# Editing a minibinder against an actinomycete N-acetyltransferase

The binder covers an exposed strand edge of an N-acetyltransferase from Actinomycetes, along with the neighbouring sheet face, a flanking helix and nearby loops. It is a 90-residue minibinder that brings a strand and helices to this surface.

Target sequence: MLRALRGTPAERESPLHVWACGPGGELAGGLVGHTWTAWLHVAHLWVDARHRGAGLGSRLLAEAERVARDERGCTRVRLETWDFQAPGFYRRHGYEVVCVIEDYPPGITEYTLTKRLTHEPG

Starting binder: SNVFQIVTTEINYKLYIAVAIKMIGSMLEENREKLGGDYKDLLSLHEKQSKELKELLKKYEGAGEEEKKILSKVIKSRVEEHLEIKKLII

In silico complex, binder last:
């Protein structure tokens, strides 16, 4: 597979960063990720506490998925999250837990989630 | 409802650094009581690495094209290192 992709854009990781600025120009949240092959990997998603509860995290995630799907041809998304980011948020956005690693680190459970991207918005 | 400007880029090192600094800073303060004695050490690490990131950004913004190629790799590595602090907070 990787040899067939040699010399194409899909062979390389391509950064995909999504930022949100509030009405006063303040940085309100951000998503840090990249695309590789047909996959979007969401590495970090952060929303400032002052702006939580208003759907900004959902909007950042949706925009990353849209760009990955519509502009880069991605068909799948993956991410890892720990207890404090609760998988419930991602499950509400169509993600499924595919791996659970207990004590990674000790006392913390790591969840791996994936989602299939479709042309129909979620 | 709030109106937010949402911007998608491949790379914006200024915003990448700002998100990393703000995310780790927010996580430290939100978990201050849970962290107890570890808070002081993690805050010190956060402040040190944030200063280094800001200095790297300043260098990057003033650099010529060849130096920018080198600095971009250093910035990416240092931002990811800074974001790894979240593993110590949870």

Every structure and every effect on binding here comes from prediction, not from a laboratory test. Each step edits the best design so far, called the incumbent, and is compared with it.

## Step 1: V3F and Q5I

Problem: Is predicted binding lost with V3F and Q5I?

Solution: No, it's gained, by a large margin, and both edits enter the incumbent. The binder's Val3, in the loop before its strand, has no lasting contact, while Gln5 pairs its backbone with target Cys21. After the edits, the strand slips by one residue. Phe3 replaces binder Phe4 in a pocket lined by the target's Ala28, His51 and Leu56, and its backbone hydrogen-bonds to target Arg59. Ile5 lies against the target's Ala20, Arg59 and Glu63, while binder Phe4 and Ile6 pair with target Cys21 and Trp19. The new alignment probably buries hydrophobic side chains better, though neither edit can be credited alone.

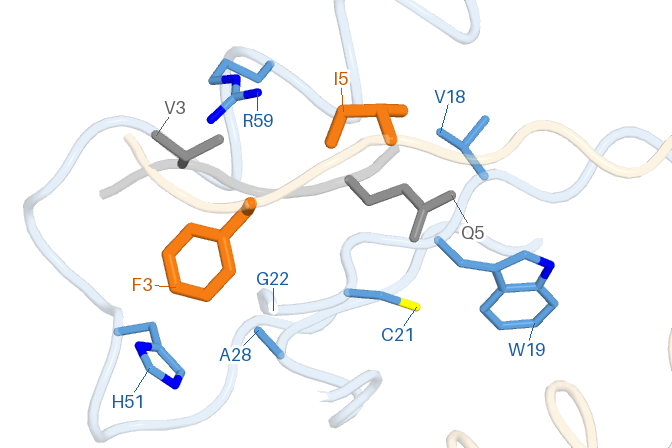
Q5I and V3F near target Trp19, Cys21, Ala28, His51 and Arg59, with old side chains gray, new ones orange and target residues blue. Here and below, any dashes link polar atoms that lie close in one sampled model; the text follows the consensus of the predictions, so the two can differ.

## Step 2: F3P and S26L

Problem: Is predicted binding better after F3P and S26L, or not?

Solution: Not. It's far worse, and the incumbent stays. Beforehand, binder Phe3 fills the pocket and Ser26, on the first helix, only grazes target Trp46 and Arg52. The variant cannot be placed reliably, so its contacts are unknown. Proline's constrained backbone or leucine's extra bulk could be responsible.

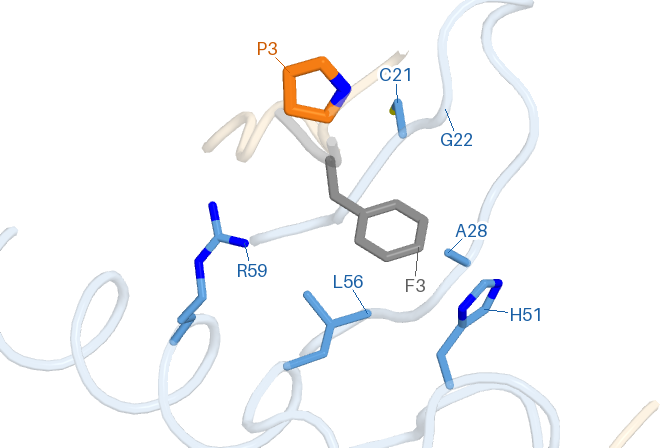
F3P with target Ala28, His51, Leu56 and Arg59.

## Step 3: F4M and K87M

Problem: How does predicted affinity change with F4M and K87M?

Solution: It holds roughly steady, and neither edit is kept. Binder Met4 pairs with target Cys21 through its backbone, just as Phe4 does. On the binder's third helix, Met87 rests against target Trp82 as Lys87 does, suggesting that this contact uses lysine's carbon chain more than its charge.

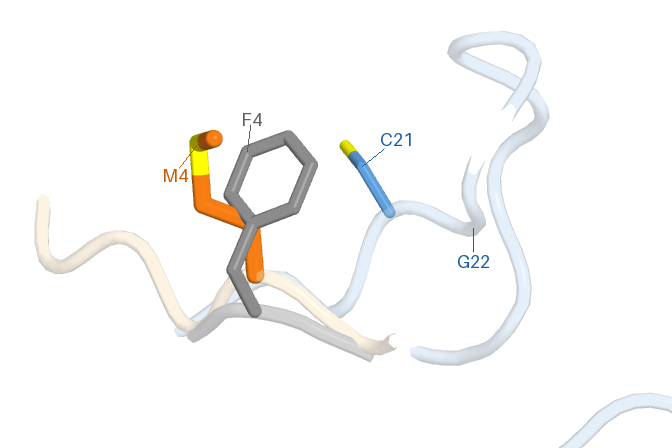
F4M beside target Cys21 and Gly22.

## Step 4: T9Q

Problem: If T9Q were the only difference from the incumbent, would predicted binding remain the same?

Solution: Yes, about the same, so threonine stays. Binder Thr9, in the loop after the strand, only brushes the target's Ser14, Pro15 and Arg72. The longer glutamine hydrogen-bonds to target Glu71, and binder Ser26 gains a bond to target Trp46. Such bonds may add little when water is an equally good partner.

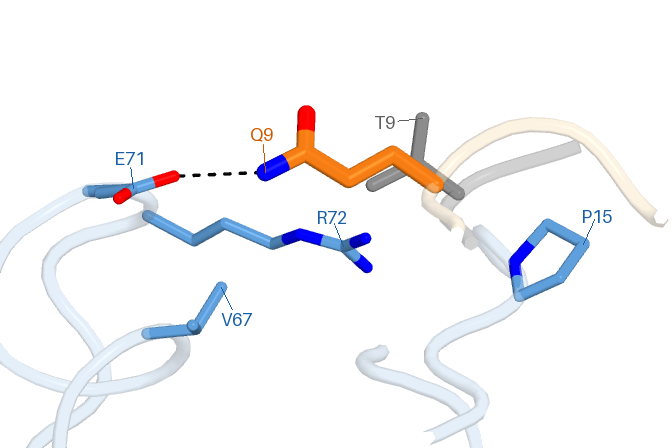
T9Q near target Pro15, Val67, Glu71 and Arg72.

## Step 5: T8W

Problem: Could T8W cost the binder some of its predicted grip?

Solution: Yes, the modelled grip loosens, and the edit is dropped. Binder Thr8, at the strand's end, pairs with the backbone of target His17 and both touches and hydrogen-bonds to target Trp19. Tryptophan keeps the pairing and the touch but loses the bond to Trp19, and binder Ile6 stops packing there. A large ring seems to crowd this spot.

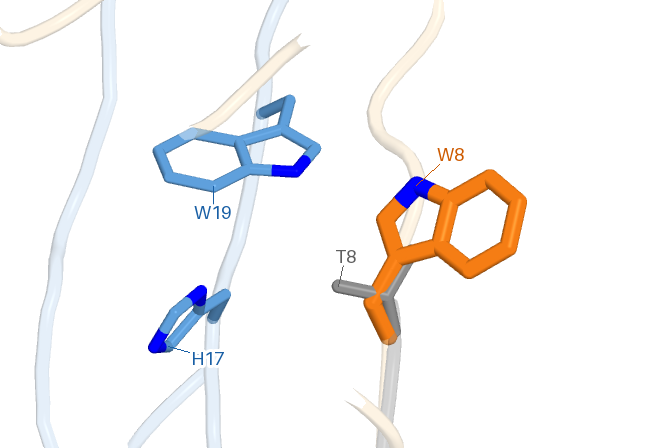
T8W beside target His17 and Trp19.

## Step 6: Y16F and M23Q

Problem: Is predicted binding lost with Y16F and M23Q?

Solution: Yes, it declines sharply, and the incumbent stands. Both positions lie on the binder's first helix. Phe16 keeps tyrosine's contacts with target His17 and Val32. Met23 covers target His44 and Trp46, whereas Gln23 reaches only Trp46. A polar amide probably suits these rings less than methionine does, but the missing tyrosine hydroxyl may matter too.

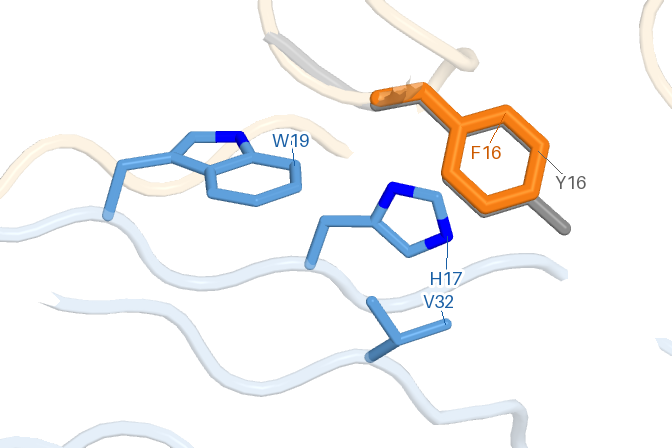
Y16F with target His17, Trp19 and Val32.

## Step 7: T9D and K22S

Problem: Is predicted binding better after T9D and K22S, or not?

Solution: Not. It's worse, so both are discarded. Binder Asp9 stays as peripheral as Thr9. On the first helix, Lys22 spans target Leu27 and Trp46, but the short serine misses Leu27. Binder Ile90 also loses target Pro105. Reduced packing is a plausible cause, although the aspartate's effect is not isolated.

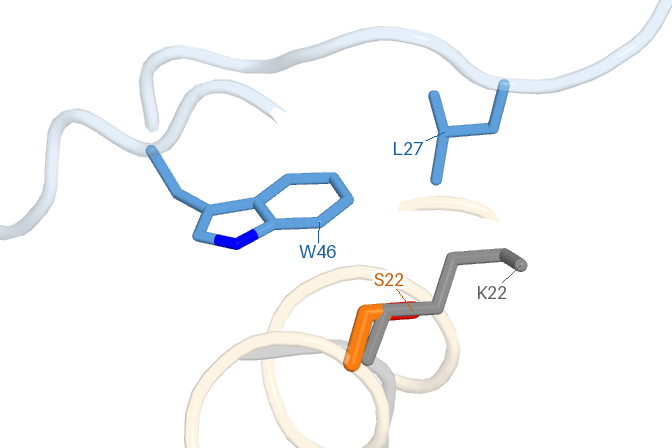
K22S with target Leu27 and Trp46.

## Step 8: F3H

Problem: What does F3H do to predicted affinity?

Solution: Predicted affinity falls, and Phe3 remains. Histidine leaves the pocket that phenylalanine fills, loses the backbone bond to target Arg59 and merely skims target Cys21, Gly22 and Pro23. The pose shifts: binder Phe4 returns to the pocket and gives up its pairing with Cys21, while binder Ile5 leaves target Ala20 and Arg59. Histidine apparently fails to hold the strand in its newer alignment.

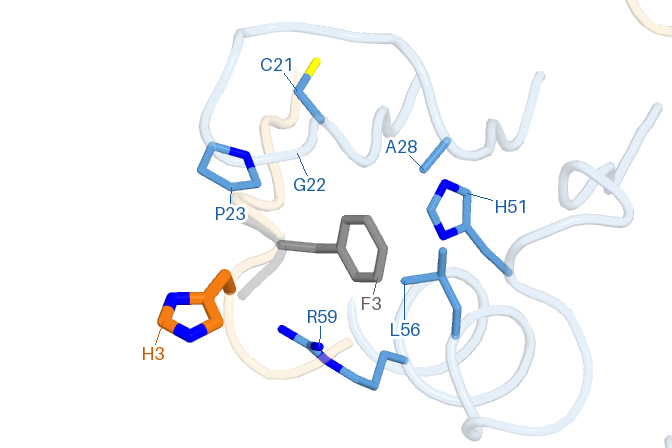
F3H near target Cys21, Gly22, Pro23, Ala28, His51 and Leu56.

## Step 9: I5E and K22R

Problem: If I5E and K22R were the only differences from the incumbent, would predicted binding remain the same?

Solution: No, it would decrease, and neither is adopted. Binder Glu5 abandons isoleucine's packing against target Ala20, Arg59 and Glu63 and pairs with target Cys21, as binder Phe4 moves back into the pocket. An acid probably resists burial beside Glu63. Binder Arg22 keeps target Trp46, trades packing on target Leu27 for a hydrogen bond to its backbone, and forms a salt bridge with target Asp48. It also sits near the like charge of target Arg50, so its own effect is unclear.

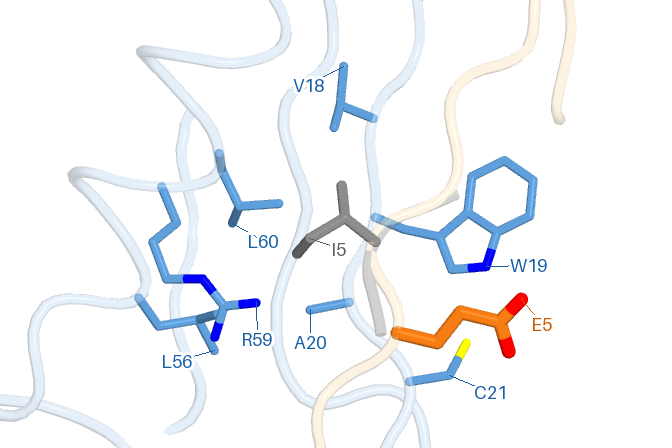
I5E near target Ala20, Cys21, Arg59 and Leu60.

## Step 10: I11N and I90M

Problem: Could I11N and I90M cost the binder some of its predicted grip?

Solution: Yes, the modelled grip loosens greatly, and the incumbent is retained. The binder's loop residue Ile11 rests on target Pro15 and His17, which asparagine hardly reaches. Its terminal Ile90 nestles among target Trp82, Pro105 and Ile108, while methionine keeps only Trp82. Both sites lose nonpolar contact, and either could explain the drop.

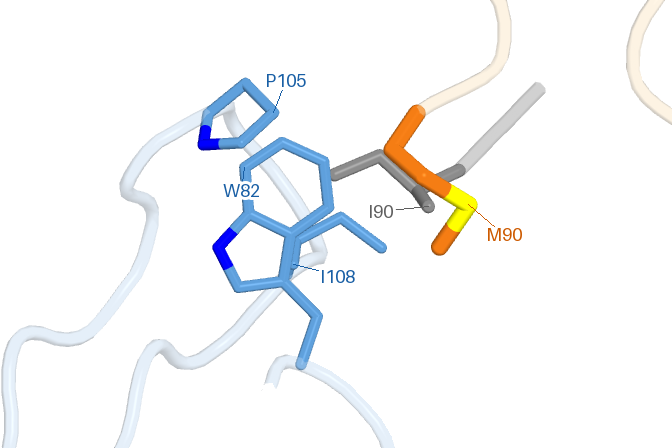
I90M with target Trp82, Pro105 and Ile108.

## Step 11: F4E and T8D

Problem: Is predicted binding lost with F4E and T8D?

Solution: No, it's gained, and by a lot. Both edits join the incumbent. Binder Glu4 keeps the backbone pairing with target Cys21. Binder Asp8 keeps threonine's hydrogen bonds to target His17 and Trp19 but no longer packs against Trp19. These contacts don't explain the gain. Replacing an exposed phenylalanine with a charge might help, as might aspartate's strength as a hydrogen-bond acceptor.

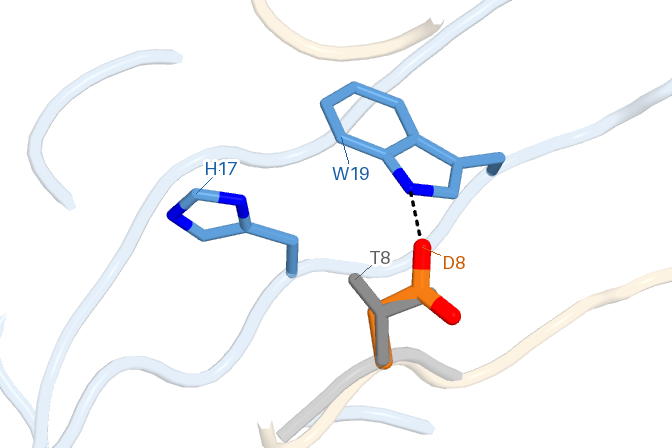
T8D beside target His17 and Trp19.

## Step 12: D8F

Problem: Is predicted binding better after D8F, or not?

Solution: Not. It's worse, and Asp8 stays. Binder Phe8 still pairs with target His17 but exchanges the hydrogen bond to target Trp19 for packing. Binder Ile6 loses Trp19, although Ile5 gains target Leu60. The resemblance to T8W suggests that this position is poorly suited to bulky aromatics.

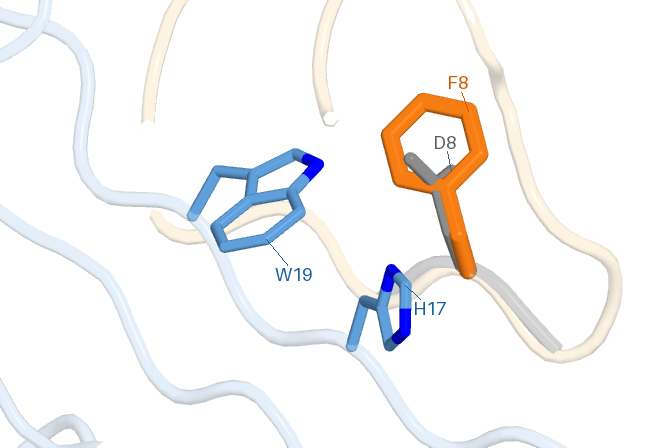
D8F beside target His17 and Trp19.

## Step 13: V19F

Problem: How does predicted affinity respond to V19F?

Solution: Predicted affinity rises, and the edit is carried forward. Val19, on the binder's first helix, touches the target's Trp19, Leu27 and Trp46. Phenylalanine gives up Leu27, keeps both tryptophans and extends to target Gly30, Val32 and His44. Binder Tyr16 and Ser26 also settle against target Trp19 and Trp46, respectively. Glycine's lack of a side chain probably leaves a hollow in the sheet that the ring fills better than valine.

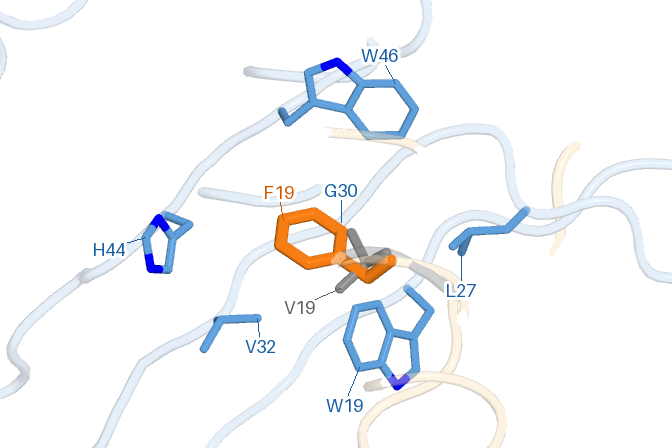
V19F among target Trp19, Leu27, Gly30, Val32, His44 and Trp46.

## Step 14: F3S and I5L

Problem: If F3S and I5L were the only differences from the incumbent, would predicted binding remain the same?

Solution: Yes, roughly, and the incumbent is unchanged. Binder Ser3 loses the ring's contacts with target Gly22, Ala28 and His51, but touches Leu56 and makes a backbone bond to Arg59. Binder Leu5 keeps isoleucine's partners and adds target Val18 and Leu60. That wider packing may offset the smaller serine, as well as the contacts binder Ile6 and Ile90 lose with target Trp19 and Pro105.

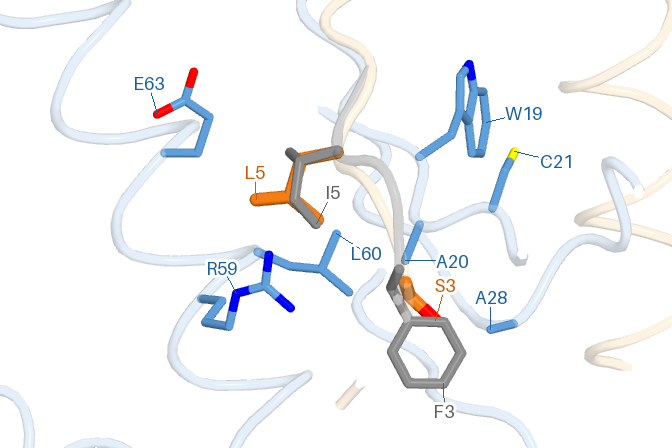
I5L and F3S near target Ala20, Ala28, Arg59, Leu60 and Glu63.

## Step 15: S77T

Problem: Could S77T cost the binder some of its predicted grip?

Solution: No, the modelled grip stays about as before, and serine is kept. Neither residue makes lasting contact with the target from this position on the binder's third helix, so an extra methyl group has little to act on.

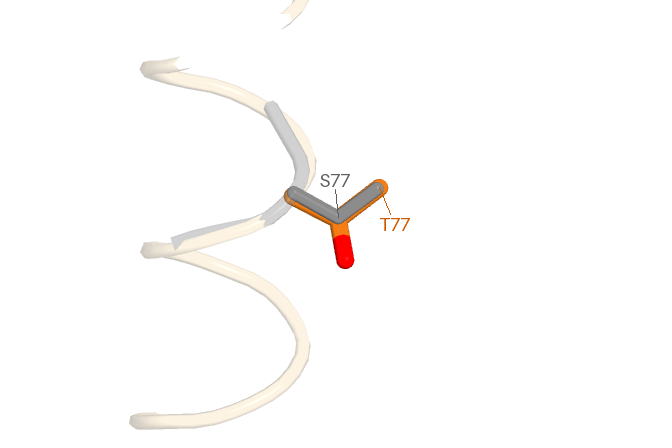
S77T, with no target residue close enough to be drawn.

## Step 16: F3N and D8Q

Problem: Is predicted binding lost with F3N and D8Q?

Solution: No, it's essentially preserved, though neither edit is adopted. Binder Asn3 loses target Gly22 and Ala28 but touches Leu56, hydrogen-bonds to His51 and makes a backbone bond to Arg59. Binder Asn2 picks up target Pro23. Binder Gln8 still pairs with target His17 and packs on Trp19 instead of bonding to it, while binder Ile6 loses its packing there. Gains and losses may cancel, but evidently neither Phe3 nor the bond from Asp8 to Trp19 is indispensable.

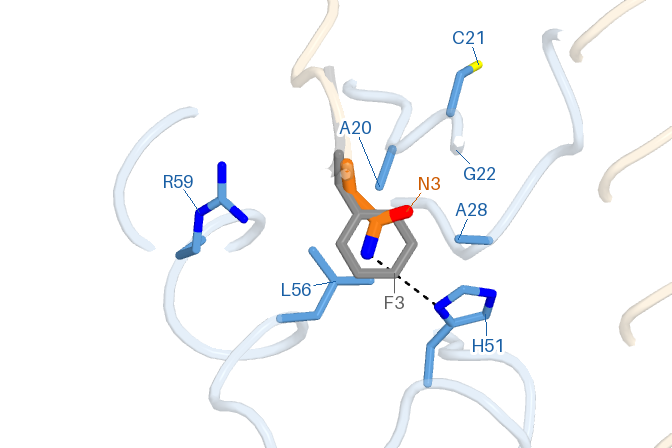
F3N near target Gly22, Ala28, His51, Leu56 and Arg59.

## The final design

The best design is the incumbent from step 13, carrying V3F, F4E, Q5I, T8D and V19F. It is predicted to bind far better than the start, with a confidently modelled interface.

Final binder: SNFEIIVDTEINYKLYIAFAIKMIGSMLEENREKLGGDYKDLLSLHEKQSKELKELLKKYEGAGEEEKKILSKVIKSRVEEHLEIKKLII

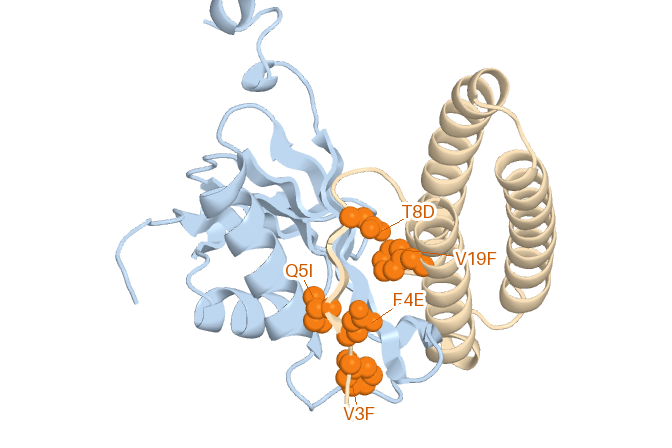
The final complex, with the target pale blue, the binder pale orange and side chains that differ from the start as orange spheres.

## What the target wants

The predictions favor a strand whose positions 4, 6 and 8 pair with the target's Cys21, Trp19 and His17, with hydrophobic residues at 5 and 7 facing the target's helix. Phenylalanine suits binder position 3, although serine and asparagine are tolerated alongside other edits. Acidic residues at binder positions 4 and 8 are favored as a pair.

Over the sheet face, the predictions favor an aromatic ring at binder position 19, flanked by Tyr16, Lys22 and Met23. They also favor keeping binder Ile11 against target Pro15 and His17, and binder Ile90 among target Trp82, Pro105 and Ile108.

The clearest things to avoid are histidine at binder position 3 and large aromatics at 8. Paired edits also caution against proline at 3, an acid at 5, and polar replacements that reduce packing at 11, 22 or 23.